# Reading an antibody interface: mutations against a bacterial ABM domain protein

The starting design is an antibody Fv that sits against helical residues of a bacterial ABM domain-containing protein and reaches onto its strands. The structures and binding outcomes here all come from computation, and none has been measured.

Target sequence: MIALVVTINIKPGFKDQFMASMMGDARGSNNDEPGCLRFDVLQDNEDENQIHLYEIYKDDAAVEAHRNAPHYVKWREECKDWFATENVRRLATPVYPPPEKWEKRAPVD

Starting design: VH: QVQLVQSGAEVKKPGASVKVSCKAFGYTFTIHIIHWVRQAPGQGLEWVGWISPKSATTNYAQKFQGRVTMTRDTSISTAYMELSRLRSDDTAVYYCARYHFLNFNLDIWGQGTMVTVSS VL: DIQMTQSPSSVSASVGDRVTIACRASESIDKDLNWYQQRPGKAPQLLIYAAYNLQSGVPSRFSGSGSGTDFTLTINSLQPEDFATYYCQQVSLSPTTFGGGTKLEIK

Binder residues are marked HC for the heavy chain or LC for the light chain, and unmarked residues belong to the target. Numbering runs sequentially along each chain.

HC W50, HC S52 and HC Y99 meet an acidic stretch around target D60 and E64, while HC F101 reaches the hydrophobic I2 and L91. The light chain faces basic residues: LC D30 forms a salt bridge with R76, and LC D32 pairs with both R67 and R76. Each trial is compared with the reference, the best design so far.

## Trial 1: LC S92->D

LC S92, in CDR-L3, hydrogen bonds to target R76. Is an aspartate here likely to reinforce the interaction?

Result: No, it is likely undermined, and serine stays. The variant cannot be placed reliably on the target, so no contacts explain the loss. An opposite charge near an arginine does not guarantee a gain.

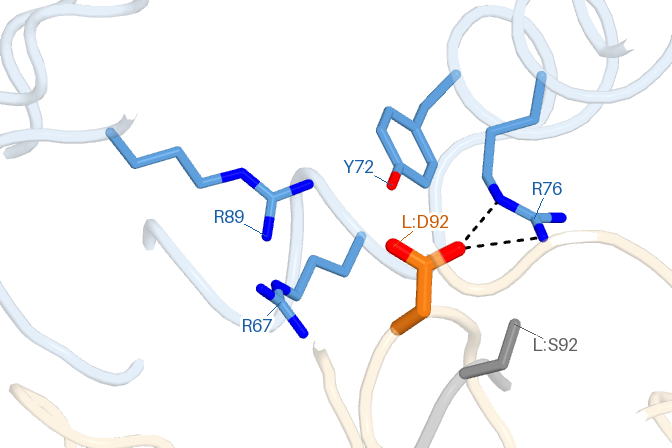
LC S92->D with target R67, Y72, R76 and R89, showing the old side chain in gray, the new one in orange and the target's residues in blue. In every panel, a dashed line is a polar contact in that particular model; a bond that most other predictions lack is treated as absent in the text.

## Trial 2: LC S92->Y

Take the same serine, with its hydrogen bond to R76. What is the predicted binding outcome of a tyrosine?

Result: An improvement, and LC Y92 enters the reference. The tyrosine lies against R76 in place of the hydrogen bond. A broad aromatic ring probably gives the arginine more surface to rest on than serine can.

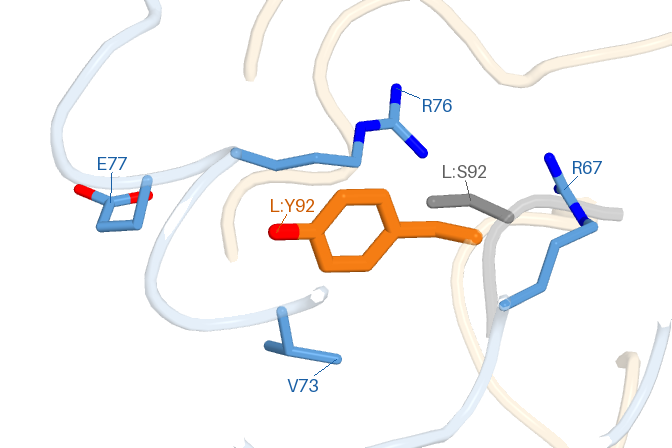
LC S92->Y with target R67, V73, R76 and E77.

## Trial 3: LC-facing arginines and HC F104->W

HC F104, in CDR-H3, rests against target R67 and R89. With tryptophan here, is predicted binding up, down or flat?

Result: Flat, so phenylalanine stays. Tryptophan touches R67 and R76, while the salt bridge from LC D32 to R67 and the contact of HC F101 with V63 disappear. The gains and losses may cancel.

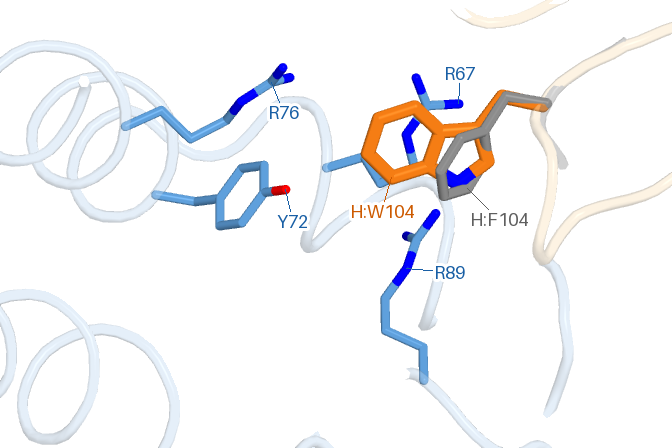
HC F104->W with target R67, Y72, R76 and R89.

## Trial 4: HC F101->V

In the reference, HC F101 of CDR-H3 contacts target I2, V63 and L91. Is the smaller valine expected to increase affinity?

Result: No; no real change is expected, and the reference stands. Valine keeps V63 and L91 but loses I2, and HC I33 gains a backbone hydrogen bond to D60. This hydrophobic patch apparently does not require an aromatic ring.

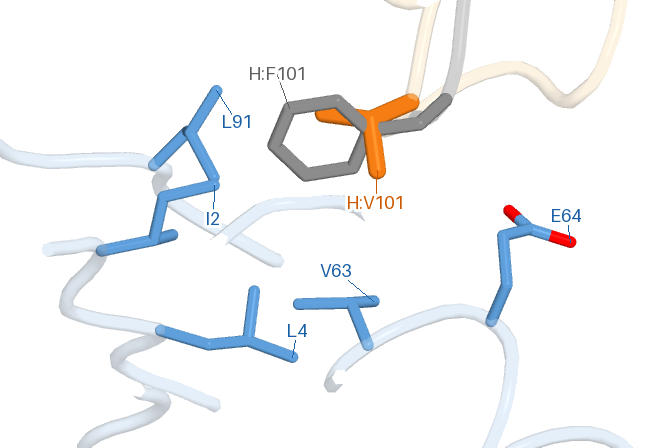
HC F101->V with target I2, L4, V63, E64 and L91.

## Trial 5: LC Y92->L

LC Y92 lies against target R76. Is a leucine variant predicted to be a poorer binder than the reference?

Result: Yes, a far poorer one, and tyrosine is kept. No dependable bound arrangement emerges. Hydrophobicity alone seems insufficient here, perhaps because leucine lacks the flat face that tyrosine can offer an arginine.

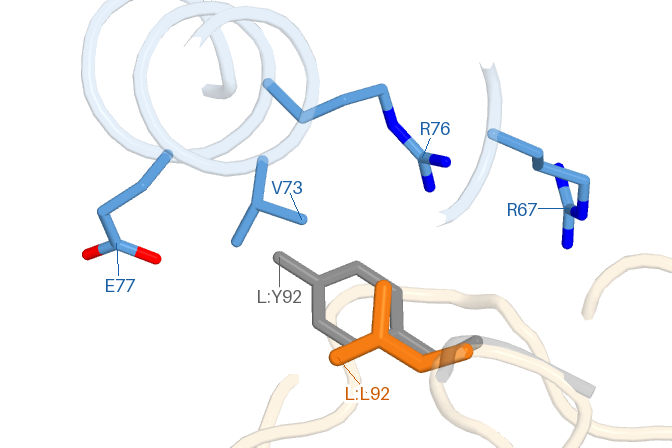
LC Y92->L with target R67, V73, R76 and E77.

## Trial 6: HC F104->E

HC F104 touches two target arginines, R67 and R89. Is glutamate likely to reinforce the interaction?

Result: No, it is likely undermined, and the mutation is dropped. Glutamate contacts R67 and forms a salt bridge with it, but LC D32 loses its own bridge to that residue. The binder may simply exchange one ion pair for another while giving up contact with R89.

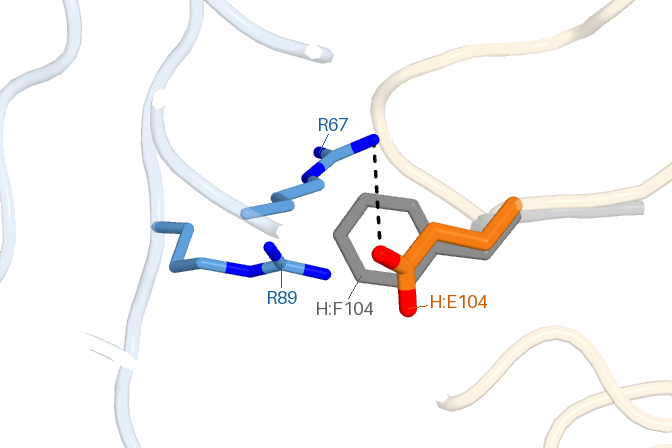
HC F104->E with target R67 and R89.

## Trial 7: HC T57->K

HC T57, in CDR-H2, sits against target A61. What binding outcome is predicted for lysine?

Result: A reduction, so threonine remains. Lysine still reaches A61, but HC S55 loses a hydrogen bond to D59 and HC F101 loses contact with V63. The longer side chain may shift how the nearby loops settle.

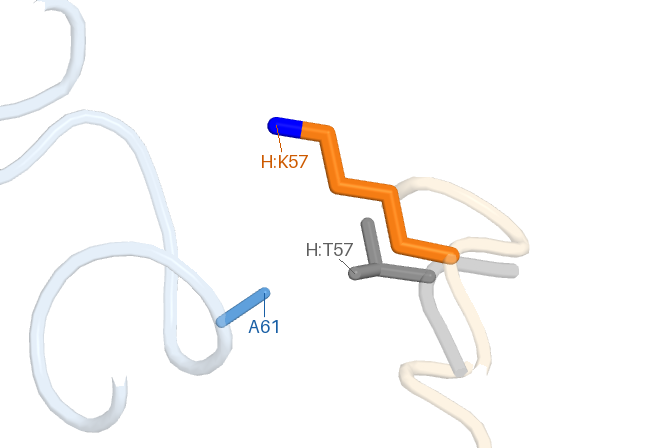
HC T57->K with target A61.

## Trial 8: LC V91->E

LC V91, in CDR-L3, makes a backbone hydrogen bond to target R67. Up, down or flat: where does glutamate send predicted binding?

Result: Sharply down, and valine stays. The modelled complex is too uncertain to read contacts from. One possibility is that valine supports the shape of the loop in a way that a charged side chain cannot.

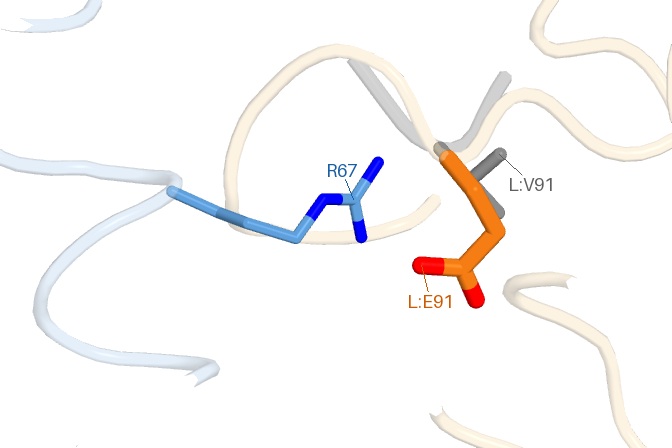
LC V91->E with target R67.

## Trial 9: LC S94->Y

Farther along CDR-L3, LC S94 has a backbone hydrogen bond with target N68. Should we expect tyrosine to increase affinity?

Result: No; a large decrease is expected, and serine is retained. The binder finds no convincing position on the target. A bulky ring may not fit where the loop approaches so closely, though no contacts confirm this.

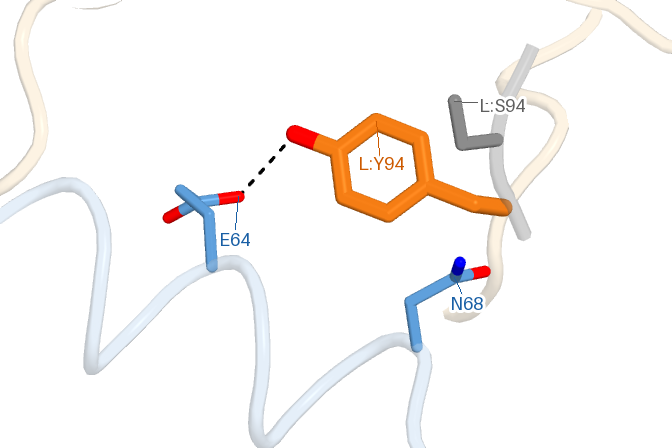
LC S94->Y with target E64 and N68.

## Trial 10: LC Y92->K

Return to LC Y92 and its contact with target R76. Does lysine make a poorer predicted binder than the reference?

Result: Yes, much poorer, so tyrosine holds its place. The placement of this variant is unreliable. Losing the ring and bringing a positive charge near R76 could both contribute.

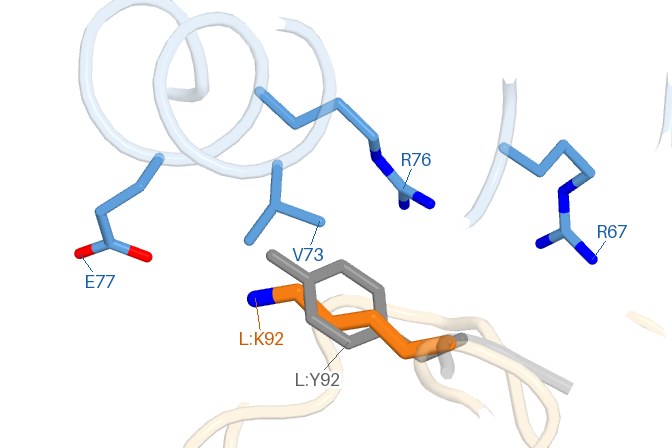
LC Y92->K with target R67, V73, R76 and E77.

## Trial 11: HC Y99->K

HC Y99, in CDR-H3, lies against target E64 and hydrogen bonds to it. Is a positively charged lysine likely to reinforce the interaction?

Result: No, it is likely undermined, and the reference is unchanged. Lysine only grazes E64, although LC S94 gains a hydrogen bond to that residue. Tyrosine's combination of shape and hydrogen bonding seems to be worth more than a complementary charge.

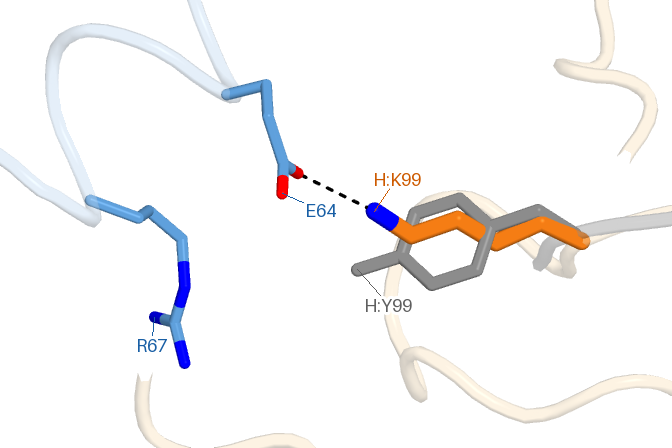
HC Y99->K with target E64 and R67.

## Trial 12: HC F104->R

HC F104 still rests on target R67 and R89. What is the predicted outcome of placing an arginine here?

Result: An improvement, and HC R104 is carried forward. It presses against R67, with its charge close to both R67 and R76. HC F101 gains a backbone hydrogen bond to R67, and LC D30 gains packing against R76. Meanwhile, R67 loses its salt bridge with LC D32 and its backbone hydrogen bond with LC V91.

Arginines can stack despite their like charges, especially with acidic groups nearby. That may apply here, but the contacts do not fully explain the gain.

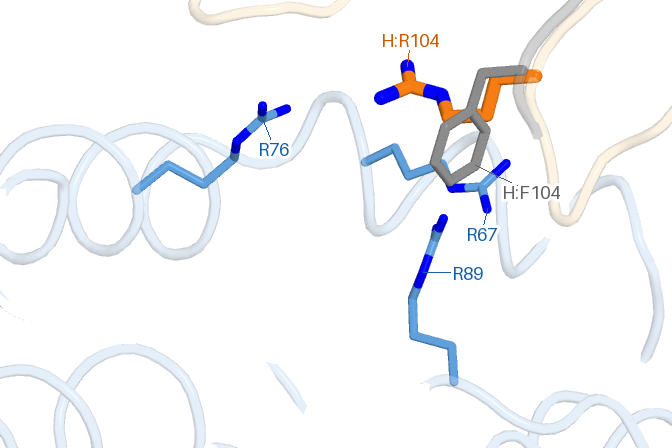
HC F104->R with target R67, R76 and R89.

## Trial 13: LC K31->H

LC K31, in CDR-L1, has no persistent contact with the target. Is predicted binding up, down or flat with histidine?

Result: Flat, and lysine stays. Histidine makes no lasting contact either, which probably explains why the exchange matters so little.

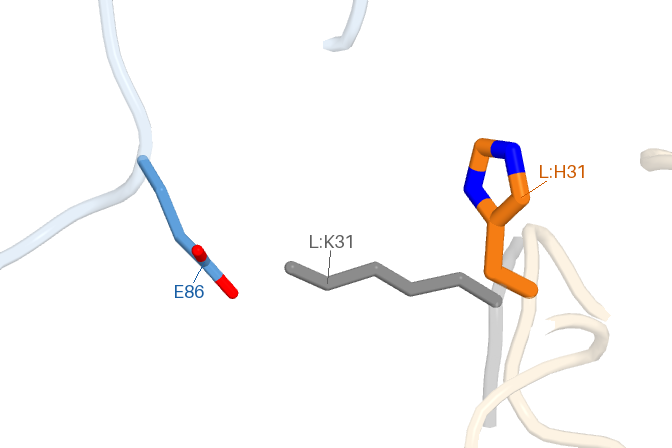
LC K31->H with target E86.

## Trial 14: HC W50->N

HC W50, in CDR-H2, covers target A61 and E64. Is asparagine expected to raise affinity?

Result: No; a steep decrease is expected, and tryptophan is kept. No trustworthy complex is obtained. A small polar side chain probably cannot replace the wide surface that tryptophan lays against the helix.

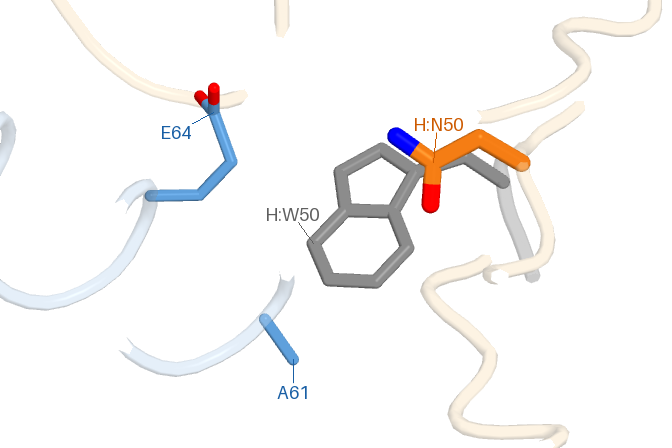
HC W50->N with target A61 and E64.

## Trial 15: HC F101->L

HC F101 now touches target I2 and L91 and makes a backbone hydrogen bond to R67. Is the leucine variant predicted to bind more poorly than the reference?

Result: No, it is a far better predicted binder and becomes the reference. Leucine keeps L91 and the hydrogen bond, and exchanges I2 for D60 and V63. HC L102 gains contact with target L91, while HC Y99 loses a hydrogen bond to R67.

Leucine may fit more snugly than phenylalanine while reaching farther than valine. Valine was tried before HC R104 was present, however, so that comparison is indirect.

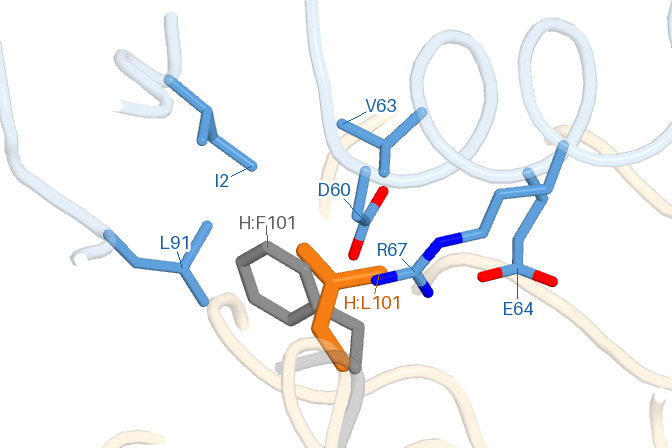
HC F101->L with target I2, D60, V63, R67 and L91.

## Trial 16: HC L101->W

HC L101 nestles against target D60, V63 and L91, with a backbone hydrogen bond to R67. Is tryptophan likely to reinforce the interaction?

Result: No, it is likely undermined severely, and leucine remains. Tryptophan keeps V63, L91 and the hydrogen bond, but touches I2 instead of D60. This modest change in contacts hardly accounts for so large a loss; the bulky ring may keep the loop from seating well.

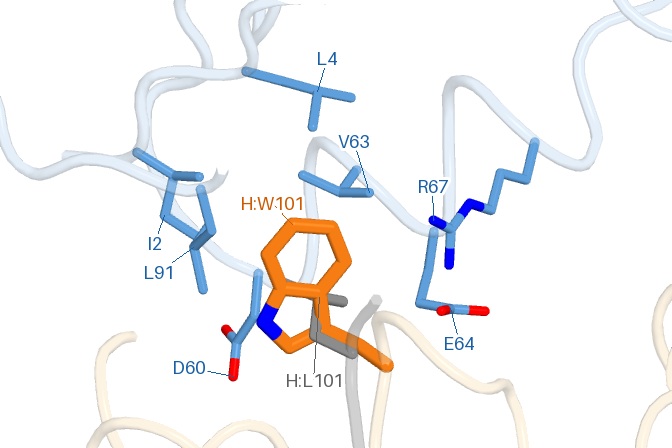
HC L101->W with target I2, D60, V63, R67 and L91.

## Trial 17: HC K54->S

HC K54, in CDR-H2, only brushes target D59 and D60. What binding outcome is predicted for serine?

Result: No meaningful shift, so the mutation is not kept. Serine hydrogen bonds to D60, but LC Y52 loses its hydrogen bond to E86. One may offset the other.

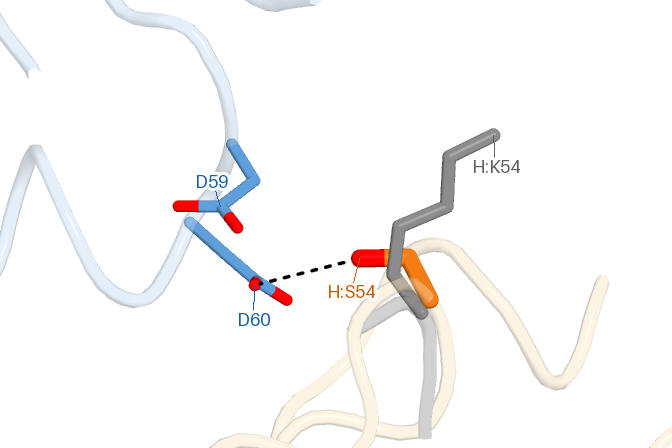
HC K54->S with target D59 and D60.

## The final design and what the target wants

The best design is the one from trial 15, carrying LC S92->Y, HC F104->R and HC F101->L. It is predicted to bind far better than the start, and its interface is modelled with confidence.

Final design: VH: QVQLVQSGAEVKKPGASVKVSCKAFGYTFTIHIIHWVRQAPGQGLEWVGWISPKSATTNYAQKFQGRVTMTRDTSISTAYMELSRLRSDDTAVYYCARYHLLNRNLDIWGQGTMVTVSS VL: DIQMTQSPSSVSASVGDRVTIACRASESIDKDLNWYQQRPGKAPQLLIYAAYNLQSGVPSRFSGSGSGTDFTLTINSLQPEDFATYYCQQVYLSPTTFGGGTKLEIK

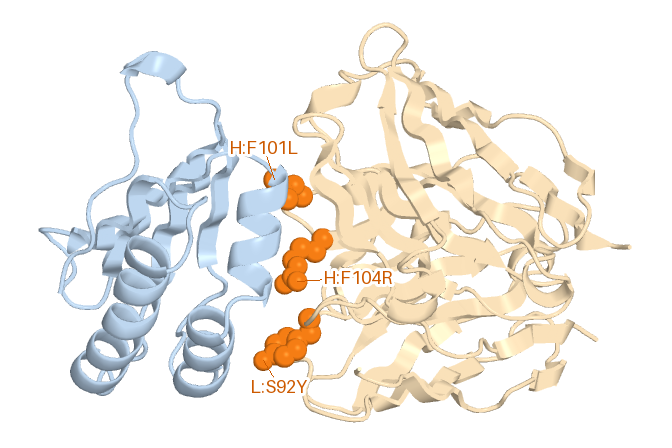
The whole final complex, with the target in pale blue, the binder in pale orange and the side chains that differ from the start as orange spheres.

At the patch around target V63 and L91, the predictions favor a medium-sized hydrophobic side chain, leucine, at HC 101. Around A61 and E64, they favor keeping the aromatic HC W50 and HC Y99, together with the compact HC T57.

On the basic side, they favor tyrosine at LC 92, which in the final design lies against V73 and R76, and arginine at HC 104, beside R67. LC D30 and LC D32 supply salt bridges to R76, though neither is varied here. HC 54 and LC 31 each tolerate the one substitution tried.

The predictions argue against tryptophan at HC 101, tyrosine at LC 94, and giving up the rings at HC 50, HC 99 or LC 92. They also discourage matching charges without regard to fit: acids at LC 91, LC 92 and HC 104 near the target's arginines all lower predicted binding, as do lysines at HC 57 and HC 99 near its acidic stretch.